# Fitting a minibinder to an MPN domain-containing protein

The surface this binder covers is built mostly from helices, with exposed leucines, an isoleucine and a tyrosine bordered by charged side chains and loops. It belongs to an MPN domain-containing protein from Lactobacillaceae. The structures and binding outcomes described here are all computed predictions, not measurements.

The target sequence is: MKQIGTKTEGQTKLTIGTQAGSSRTVGIALSDEMSDLRQETLLLLALNVKNQVVARCEVFRGTVDACVAHPRDVFYQAIVANAARVIVAHNHPSGLAKPSPSDQEFGQRLWLAGQLLGIELLDCFIVGRHSYFSFGEHDLFNAVTLPEILAEKDTATS

The 88-residue minibinder starts as: SLRGLSPEEKREFKELGQVIVDIAERFANDPRVSYEEVLENVRDNARRAARNLGSDELLEIFDEFFEKIKRTGDPSALLRMIDRRMNQ

The predicted pose of the binder on its target:
């Protein structure tokens, strides 16, 4: 599987100008790029309205137990890049692509922040060894949303 | 009503408020990005969400928040407003 970017050399990396395709195409490209990273790395892909990559930003986690990537760090970079939409990914050096509970919470908070900022989170990926997990493919963004929480309470009180 | 939220729901709502405040504070001092445009975009999306839910309380909170930040330039007031409405 390949996606041709701005180069004719057949690279699968999602470089500037590359059209982000399906979750499978993107997930395979991210797996190829990030599977061998020995440290957990968070990558932001900023996209224009045509889903073409306009910026790539590594948003690093802090020191162990002292820092965790936050939605503000991601969306700061997205706004600086004038992103219309974003894709976010991080790798698990363990090789397992399955999201932890913390990964799921983070992805959902990114999604909610994107809704409020008008910069849609198209998908969140976890990359393992030669594998990926897409939140979109697993419907994880529909599990909890701010509108669902508030609608439930409003019907009880209005 | 925000008062009827479970402890978990209150925590999630406060965290969302914190994200908004953190972004606003970061961009208040960044000459590369239009702070007014970021705030207007956030305001428009937040009001749209509140209207879709039919929540007059959320509309009031968002209108009060953005009016106050326009007057004072202090986004941190949002968290105090949320706490007040949830616990009083």
């Amino acid at each position: 599987m390949k996606q041709i970017g701005t180069k004719t050399e057949g690279q699968t990396k999602l470089t500037i100008g590359t059209q982000a395709g399906s979750s499978r195409t993107v997930g395979i490209a991210l797996s190829d790029e990030m599977s061998d990273l020995r440290q957990e790395t968070l990558l932001l892909l900023a996209l224009n309205v045509k889903n073409q990559v306009v910026a790539r930003c590594e948003v690093f986690r802090g020191t162990v137990d002292a820092c965790v990537a936050h939605p503000r760090d991601v969306f700061y970079q997205a706004i600086v890049a004038n992103a219309a939409r974003v894709i976010v990914a991080h790798n698990h050096p363990s090789g397992l692509a399955k999201p932890s509970p913390s990964d799921q919470e983070f992805g959902q908070r990114l999604w909610l922040a994107g809704q409020l900022l008008g910069i849609e989170l198209l998908d969140c990926f976890i990359v393992g060894r030669h594998s990926y997990f897409s939140f979109g493919e697993h419907d994880l963004f529909n599990a909890v949303t701010l509108p669902e929480i508030l609608a439930e309470k409003d019907t009880a009180t209005s | 009503s925000l008062r009827g939220l479970s402890p978990e729901e209150k925590r999630e709502f406060k965290e969302l408020g914190q994200v908004i405040v953190d972004i606003a504070e970061r961009f208040a001092n960044d000459p590369r990005v239009s702070y007014e445009e970021v705030l207007e975009n956030v305001r428009d999306n937040a009001r749209r969400a509140a209207r879709n839910l039919g929540s007059d309380e959320l509309l009031e909170i968002f209108d009060e928040f953005f009016e106050k930040i326009k007057r004072t330039g202090d986004p941190s007031a949002l968290l105090r407003m949320i706490d007040r409405r949830m616990n009083q």

Each mutant makes one substitution in the working design, the best binder so far.

## F65→I

How would binding to the target shift if the binder took on F65→I? It would likely weaken. F65, in the binder's third helix, has no steady contact with the target, yet the mutant cannot be placed on the target with confidence. The contacts do not explain this, though the ring may support the binder's own fold. F65 stays.

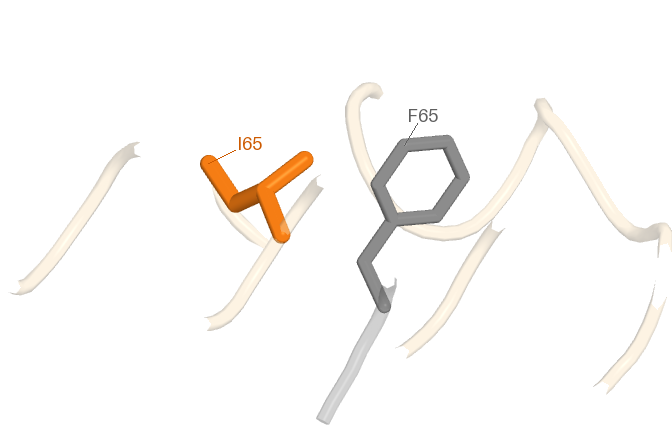
F65→I, with the old side chain gray and the new one orange; target residues, blue in the other close-ups, are too distant to be drawn. Dashes in these pictures mark polar contacts in a single prediction; the text follows the consensus of the predictions, so the two can differ.

## G54→Y

How does G54→Y change affinity for the target? It probably lowers it. G54 lies in a binder loop and just brushes target D154, and with tyrosine there no reliable binding arrangement emerges. Glycine takes little room and permits unusual backbone angles, either of which this loop may need. G54 is kept.

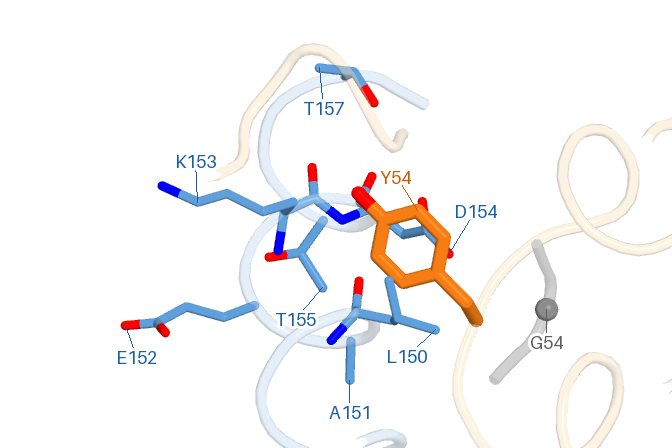
G54→Y, with the mutant laid onto the earlier design's pose near target residues L150 to T155 and T157.

## L16→F

Is the L16→F mutant predicted to improve on the working design? No, the two are roughly equal. From the binder's first helix, either side chain rests against target L112, L116 and L146, suggesting that this hydrophobic patch accepts more than one shape. Binder V19 gains contact with target A113 and binder V33 with target Y76, while binder E15 loses its salt bridge to target R109. The working design keeps L16.

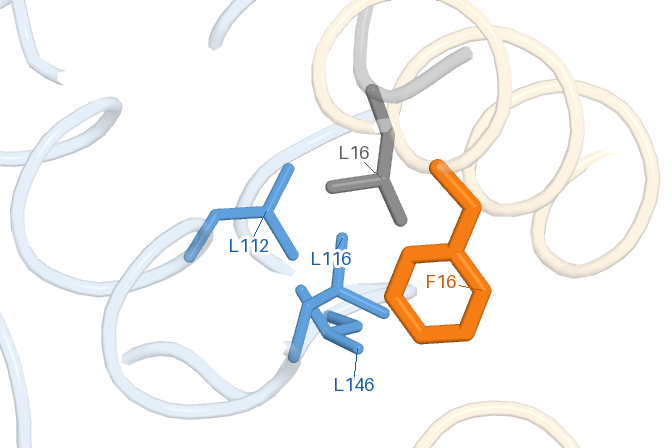
L16→F beside target L112, L116 and L146, with the old binder laid onto the new pose.

## N45→M

Does N45→M improve or worsen binding? It is predicted to worsen it. N45, in the binder's second helix, lies against target L116 and G118, where a helix gives way to a loop. The mutant's position on the target is uncertain, perhaps because long, nonpolar methionine suits that turn less well than a compact amide. N45 remains.

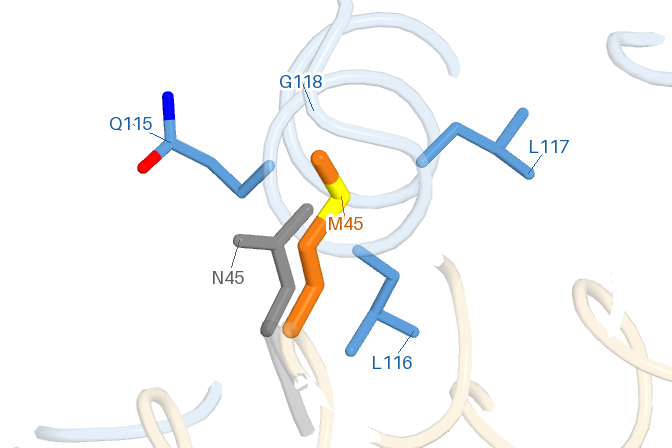
N45→M, with the mutant laid onto the earlier design's pose beside target Q115, L116, L117 and G118.

## S55→H

If the S55→H mutant were built, would it beat the working design? Probably not; it would fall short. S55 hydrogen-bonds to target D154 from a binder loop, whereas the histidine version finds no convincing fit. A small hydroxyl may meet that carboxylate where a bulky ring cannot, and serine is retained.

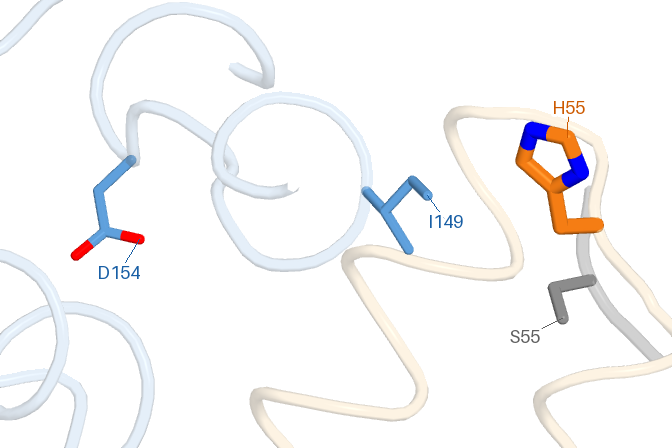
S55→H with target I149 and D154.

## G17→I

How would binding shift with G17→I? It would probably strengthen a great deal. G17, in the binder's first helix, has no steady target contact, and isoleucine only grazes target L116. Elsewhere, binder S1 gains a backbone hydrogen bond with target I149, and binder L5 settles against the same residue. Binder G4 loses its bond to target K153, and binder L53 leaves target A151.

The light touch at position 17 seems too small to account for so large a gain. Replacing a flexible glycine may also steady the helix and fill space within the binder. I17 joins the working design.

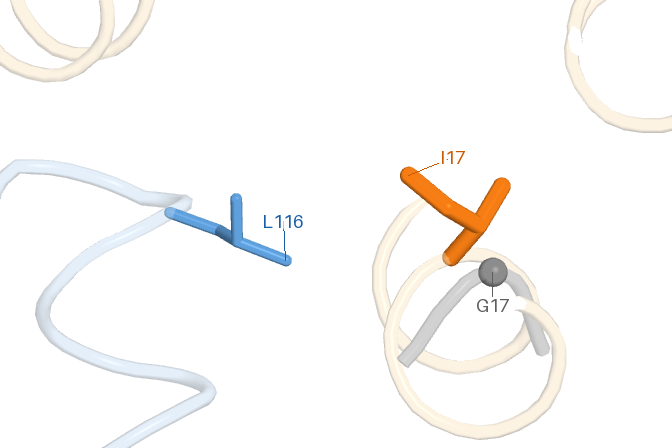
G17→I with target L116.

## D30→F

What does D30→F do to affinity? It probably lowers it sharply. D30, in the loop after the binder's first helix, hydrogen-bonds to target Y76. Phenylalanine offers no side-chain partner for a tyrosine hydroxyl, which may be why this mutant has no dependable placement. D30 stays.

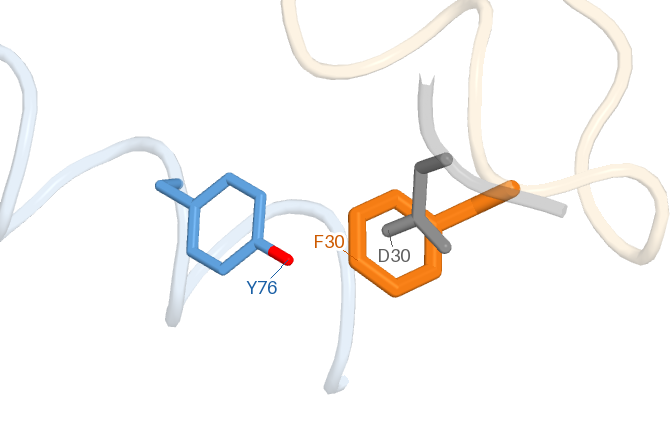
D30→F with target Y76.

## I61→K

Is I61→K predicted to be an improvement on the working design? No, it is a large step backward. I61 sits in the binder's third helix without steady target contact, and with lysine the modelled complex becomes unreliable. No interface contact explains the loss, but a charge among the binder's hydrophobic side chains could upset its fold. I61 is kept.

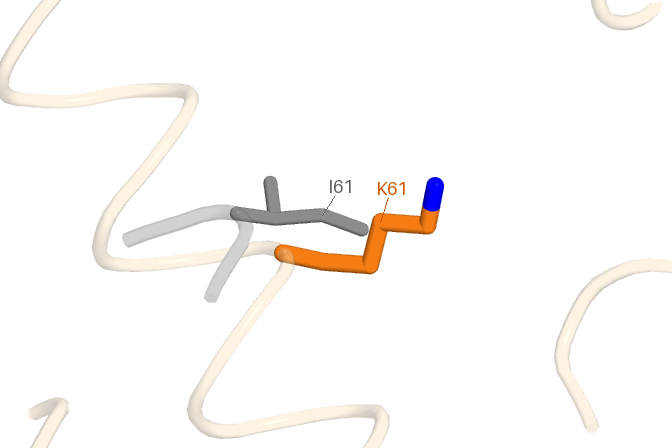
I61→K, with the mutant laid onto the earlier design's pose and no target residue near enough to draw.

## F13→L

Does F13→L help or hurt binding? Neither; it is predicted to be neutral. F13, in the binder's first helix, nestles against target L116, L146 and L150, while leucine only skims L116 and L150. The fuller contact of the ring seems dispensable when another hydrophobic side chain stands in. With nothing gained, F13 remains.

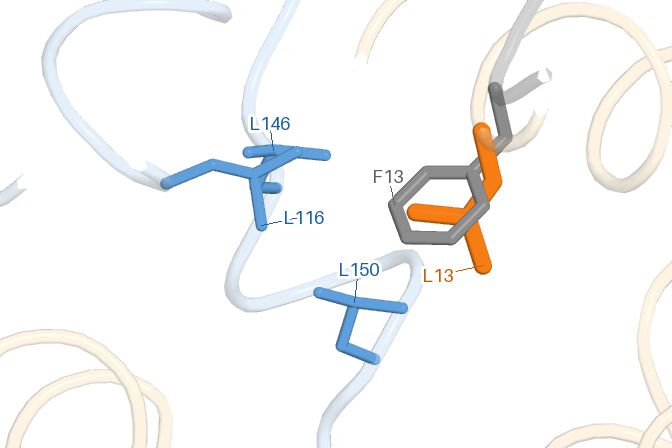
F13→L with target L116, L146 and L150.

## I23→Y

Would an I23→Y mutant outdo the working design? Probably not; it would fall far short. I23, in the binder's first helix, fits against target R72, F75 and I79, and the tyrosine version cannot be seated with any certainty. A longer, rigid side chain with a polar tip is plausibly too much for that space. I23 is retained.

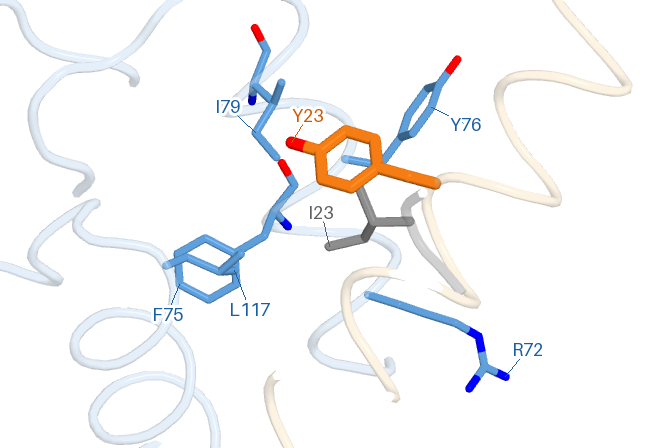
I23→Y, with the mutant laid onto the earlier design's pose among target R72, F75, Y76, I79 and L117.

## S1→Y

How would binding shift if the binder took on S1→Y? It would likely weaken greatly. S1, at the binder's N terminus, makes a backbone-to-backbone hydrogen bond with target I149. Tyrosine merely brushes target L146 and I149, and the binder shifts position.

Binder L5 and F13 lose hold of target I149 and L116, respectively, while binder I23 gains target L117 and binder R32 gains target Y76 and V80. A small first residue may be what lets the backbones pair. S1 stays.

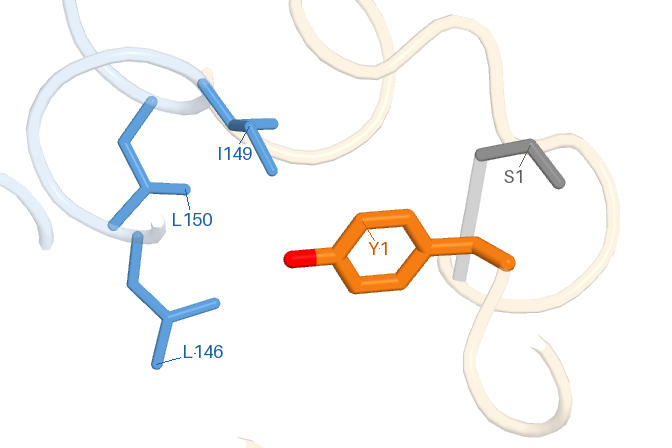
S1→Y with target L146, I149 and L150.

## V38→W

How does V38→W change affinity? It probably lowers it. V38, in the binder's second helix, hardly reaches target I79, while tryptophan leans fully against it. Binder R32 also gains contact with target Y76 and V80, but binder F13 parts from target L116. Added bulk at one end of the interface may disturb packing at the other. V38 is kept.

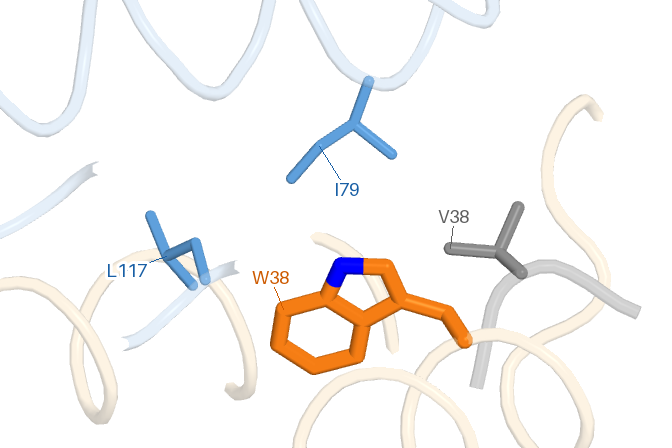
V38→W with target I79 and L117.

## A49→G

Is the A49→G mutant predicted to improve on the working design? Yes, it is an improvement. A49, in the binder's second helix, presses on target L116, whereas glycine lies lightly over target Q115, L116 and G118. Binder N45 now reaches target I119, and binder F62 reaches target L116.

Glycine usually costs a helix some stability, but removing the methyl group may let the surrounding residues draw closer to the target. G49 is carried forward with I17.

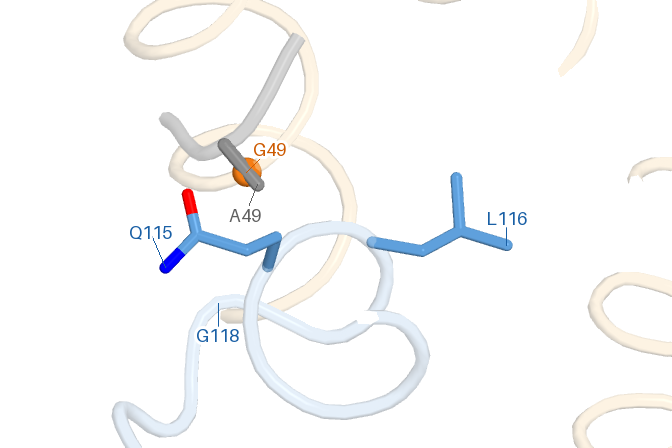
A49→G with target Q115, L116 and G118.

## G54→Y alongside I17 and G49

Does G54→Y improve or worsen binding in this newer background? It is predicted to worsen it greatly. The loop glycine grazes target L150 and A151. Tyrosine lies against target Q115 and L116, hydrogen-bonds to their backbone, and pairs its own backbone with target L150. Binder V38 also gains contact with target I79.

However, binder S1 loses its bond to target I149, and binder L2 and I17 leave target L150 and L116, respectively. The ring seems to make room for itself at the expense of more useful contacts. G54 again stays.

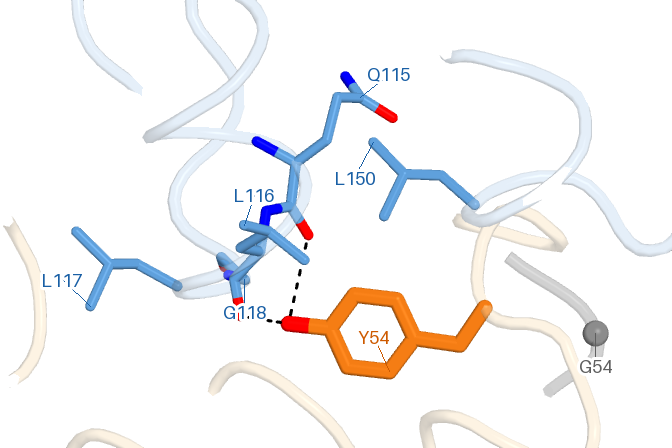
G54→Y with target Q115, L116, L117, G118 and L150.

## R48→K

If the R48→K mutant were built, would it beat the working design? Probably not; they would be even. From the binder's second helix, both residues hydrogen-bond to the backbone of target G118, and lysine also rests against it. Binder L2 loses contact with target L150. Either long, positively charged donor appears to serve, and R48 remains.

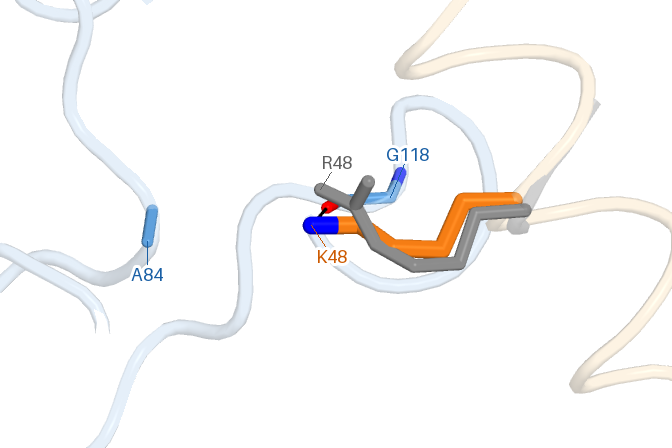
R48→K with target A84 and G118.

## D30→Y

How would binding shift with D30→Y? It would likely weaken. The loop aspartate's hydrogen bond to target Y76 disappears, and tyrosine finds no steady contact in its place. Farther off, binder S1 gains backbone bonds with target L150 and E152, and binder L53 meets target Q115. Binder L2 leaves target L150, and binder L5 and E9 leave target P147.

Both aromatic replacements fall short, which suggests that target Y76 is better served by a short hydrogen-bond acceptor here. D30 is retained.

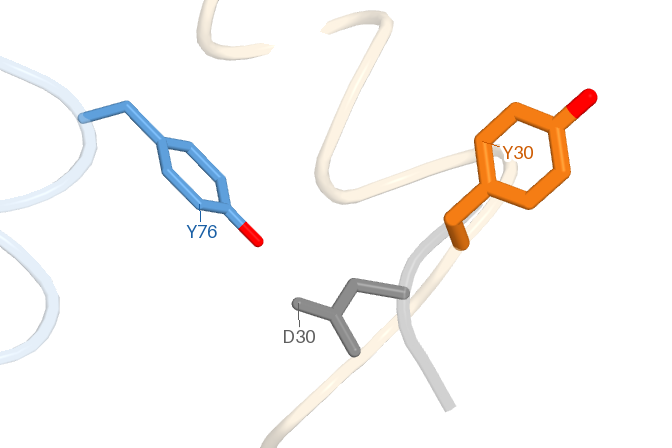
D30→Y with target Y76.

## F27→A

What does F27→A do to affinity? It probably raises it. F27, late in the binder's first helix, covers target Y76, I79 and V80, while alanine only brushes Y76. Other binder residues move in: V33 meets target V80, N41 hydrogen-bonds to the backbone of target I79, and N45 rests against that isoleucine. Binder I20 loses target L116, and binder I23 loses target R72 and I79.

The ring may act as a spacer that holds the binder's loop and second helix away from the target. A27 joins the working design.

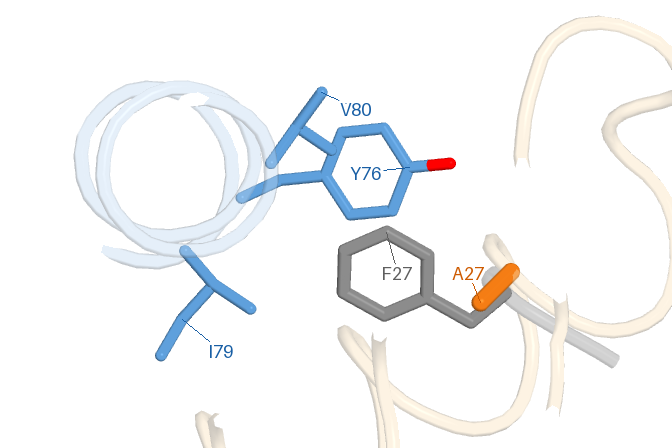
F27→A with target Y76, I79 and V80.

## N41→I

Is N41→I predicted to be an improvement on the working design? No, the two are about equal. In the binder's second helix, the substitution trades a hydrogen bond to the backbone of target I79 for packing against target I79 and N82. Binder I20 regains target L116, while binder N45 loses target I79. These exchanges appear to cancel, and N41 stays.

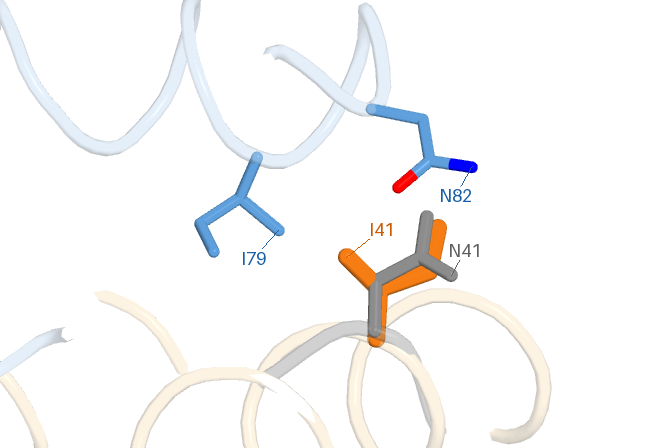
N41→I with target I79 and N82.

## G17→I, F27→A and A49→G together

The best design overall carries these three substitutions and is predicted to bind far better than the start, with a confidently modelled interface.

Its sequence is: SLRGLSPEEKREFKELIQVIVDIAERAANDPRVSYEEVLENVRDNARRGARNLGSDELLEIFDEFFEKIKRTGDPSALLRMIDRRMNQ

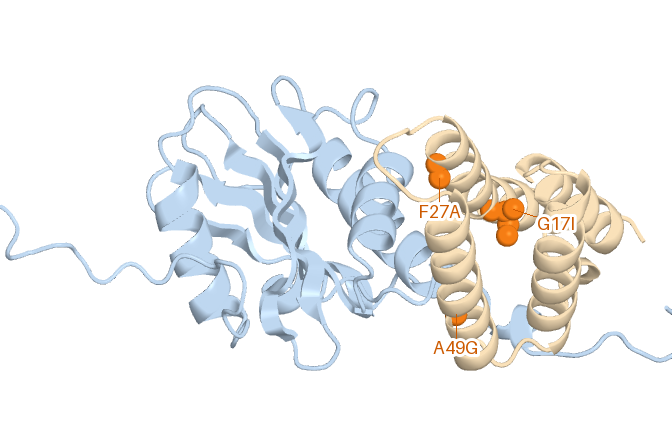
The whole final complex, with the target pale blue, the binder pale orange and the side chains that differ from the start as orange spheres.

## What this target wants from a binder

The predictions favor a hydrophobic face on the binder's first helix. Binder F13, L16, I17 and I20 cover the patch around target L112, L116 and L117, while binder V19 and I23 meet target P71, R72, F75 and Y76. Leucine and phenylalanine both serve at positions 13 and 16. Isoleucine is strongly preferred over glycine at 17 and over tyrosine at 23.

Polar binder residues surround this face. D22 and R26 form salt bridges with target R72 and D73, respectively, and D30 hydrogen-bonds to target Y76. On the second helix, compact N45 lies against target I79 and I119, arginine or lysine at 48 bonds to the backbone of target G118, and position 41 accepts asparagine or isoleucine. Binder S1, L2, L5 and S55 hold the target's stretch from P147 to D154.

The predictions also favor small residues at binder positions 27 and 49, apparently so that other residues can close in. They disfavor bulky rings at positions 1, 30, 38, 54 and 55, even where a ring adds contacts. Binder I61 and F65 are best preserved too, probably because they support the fold that presents this surface.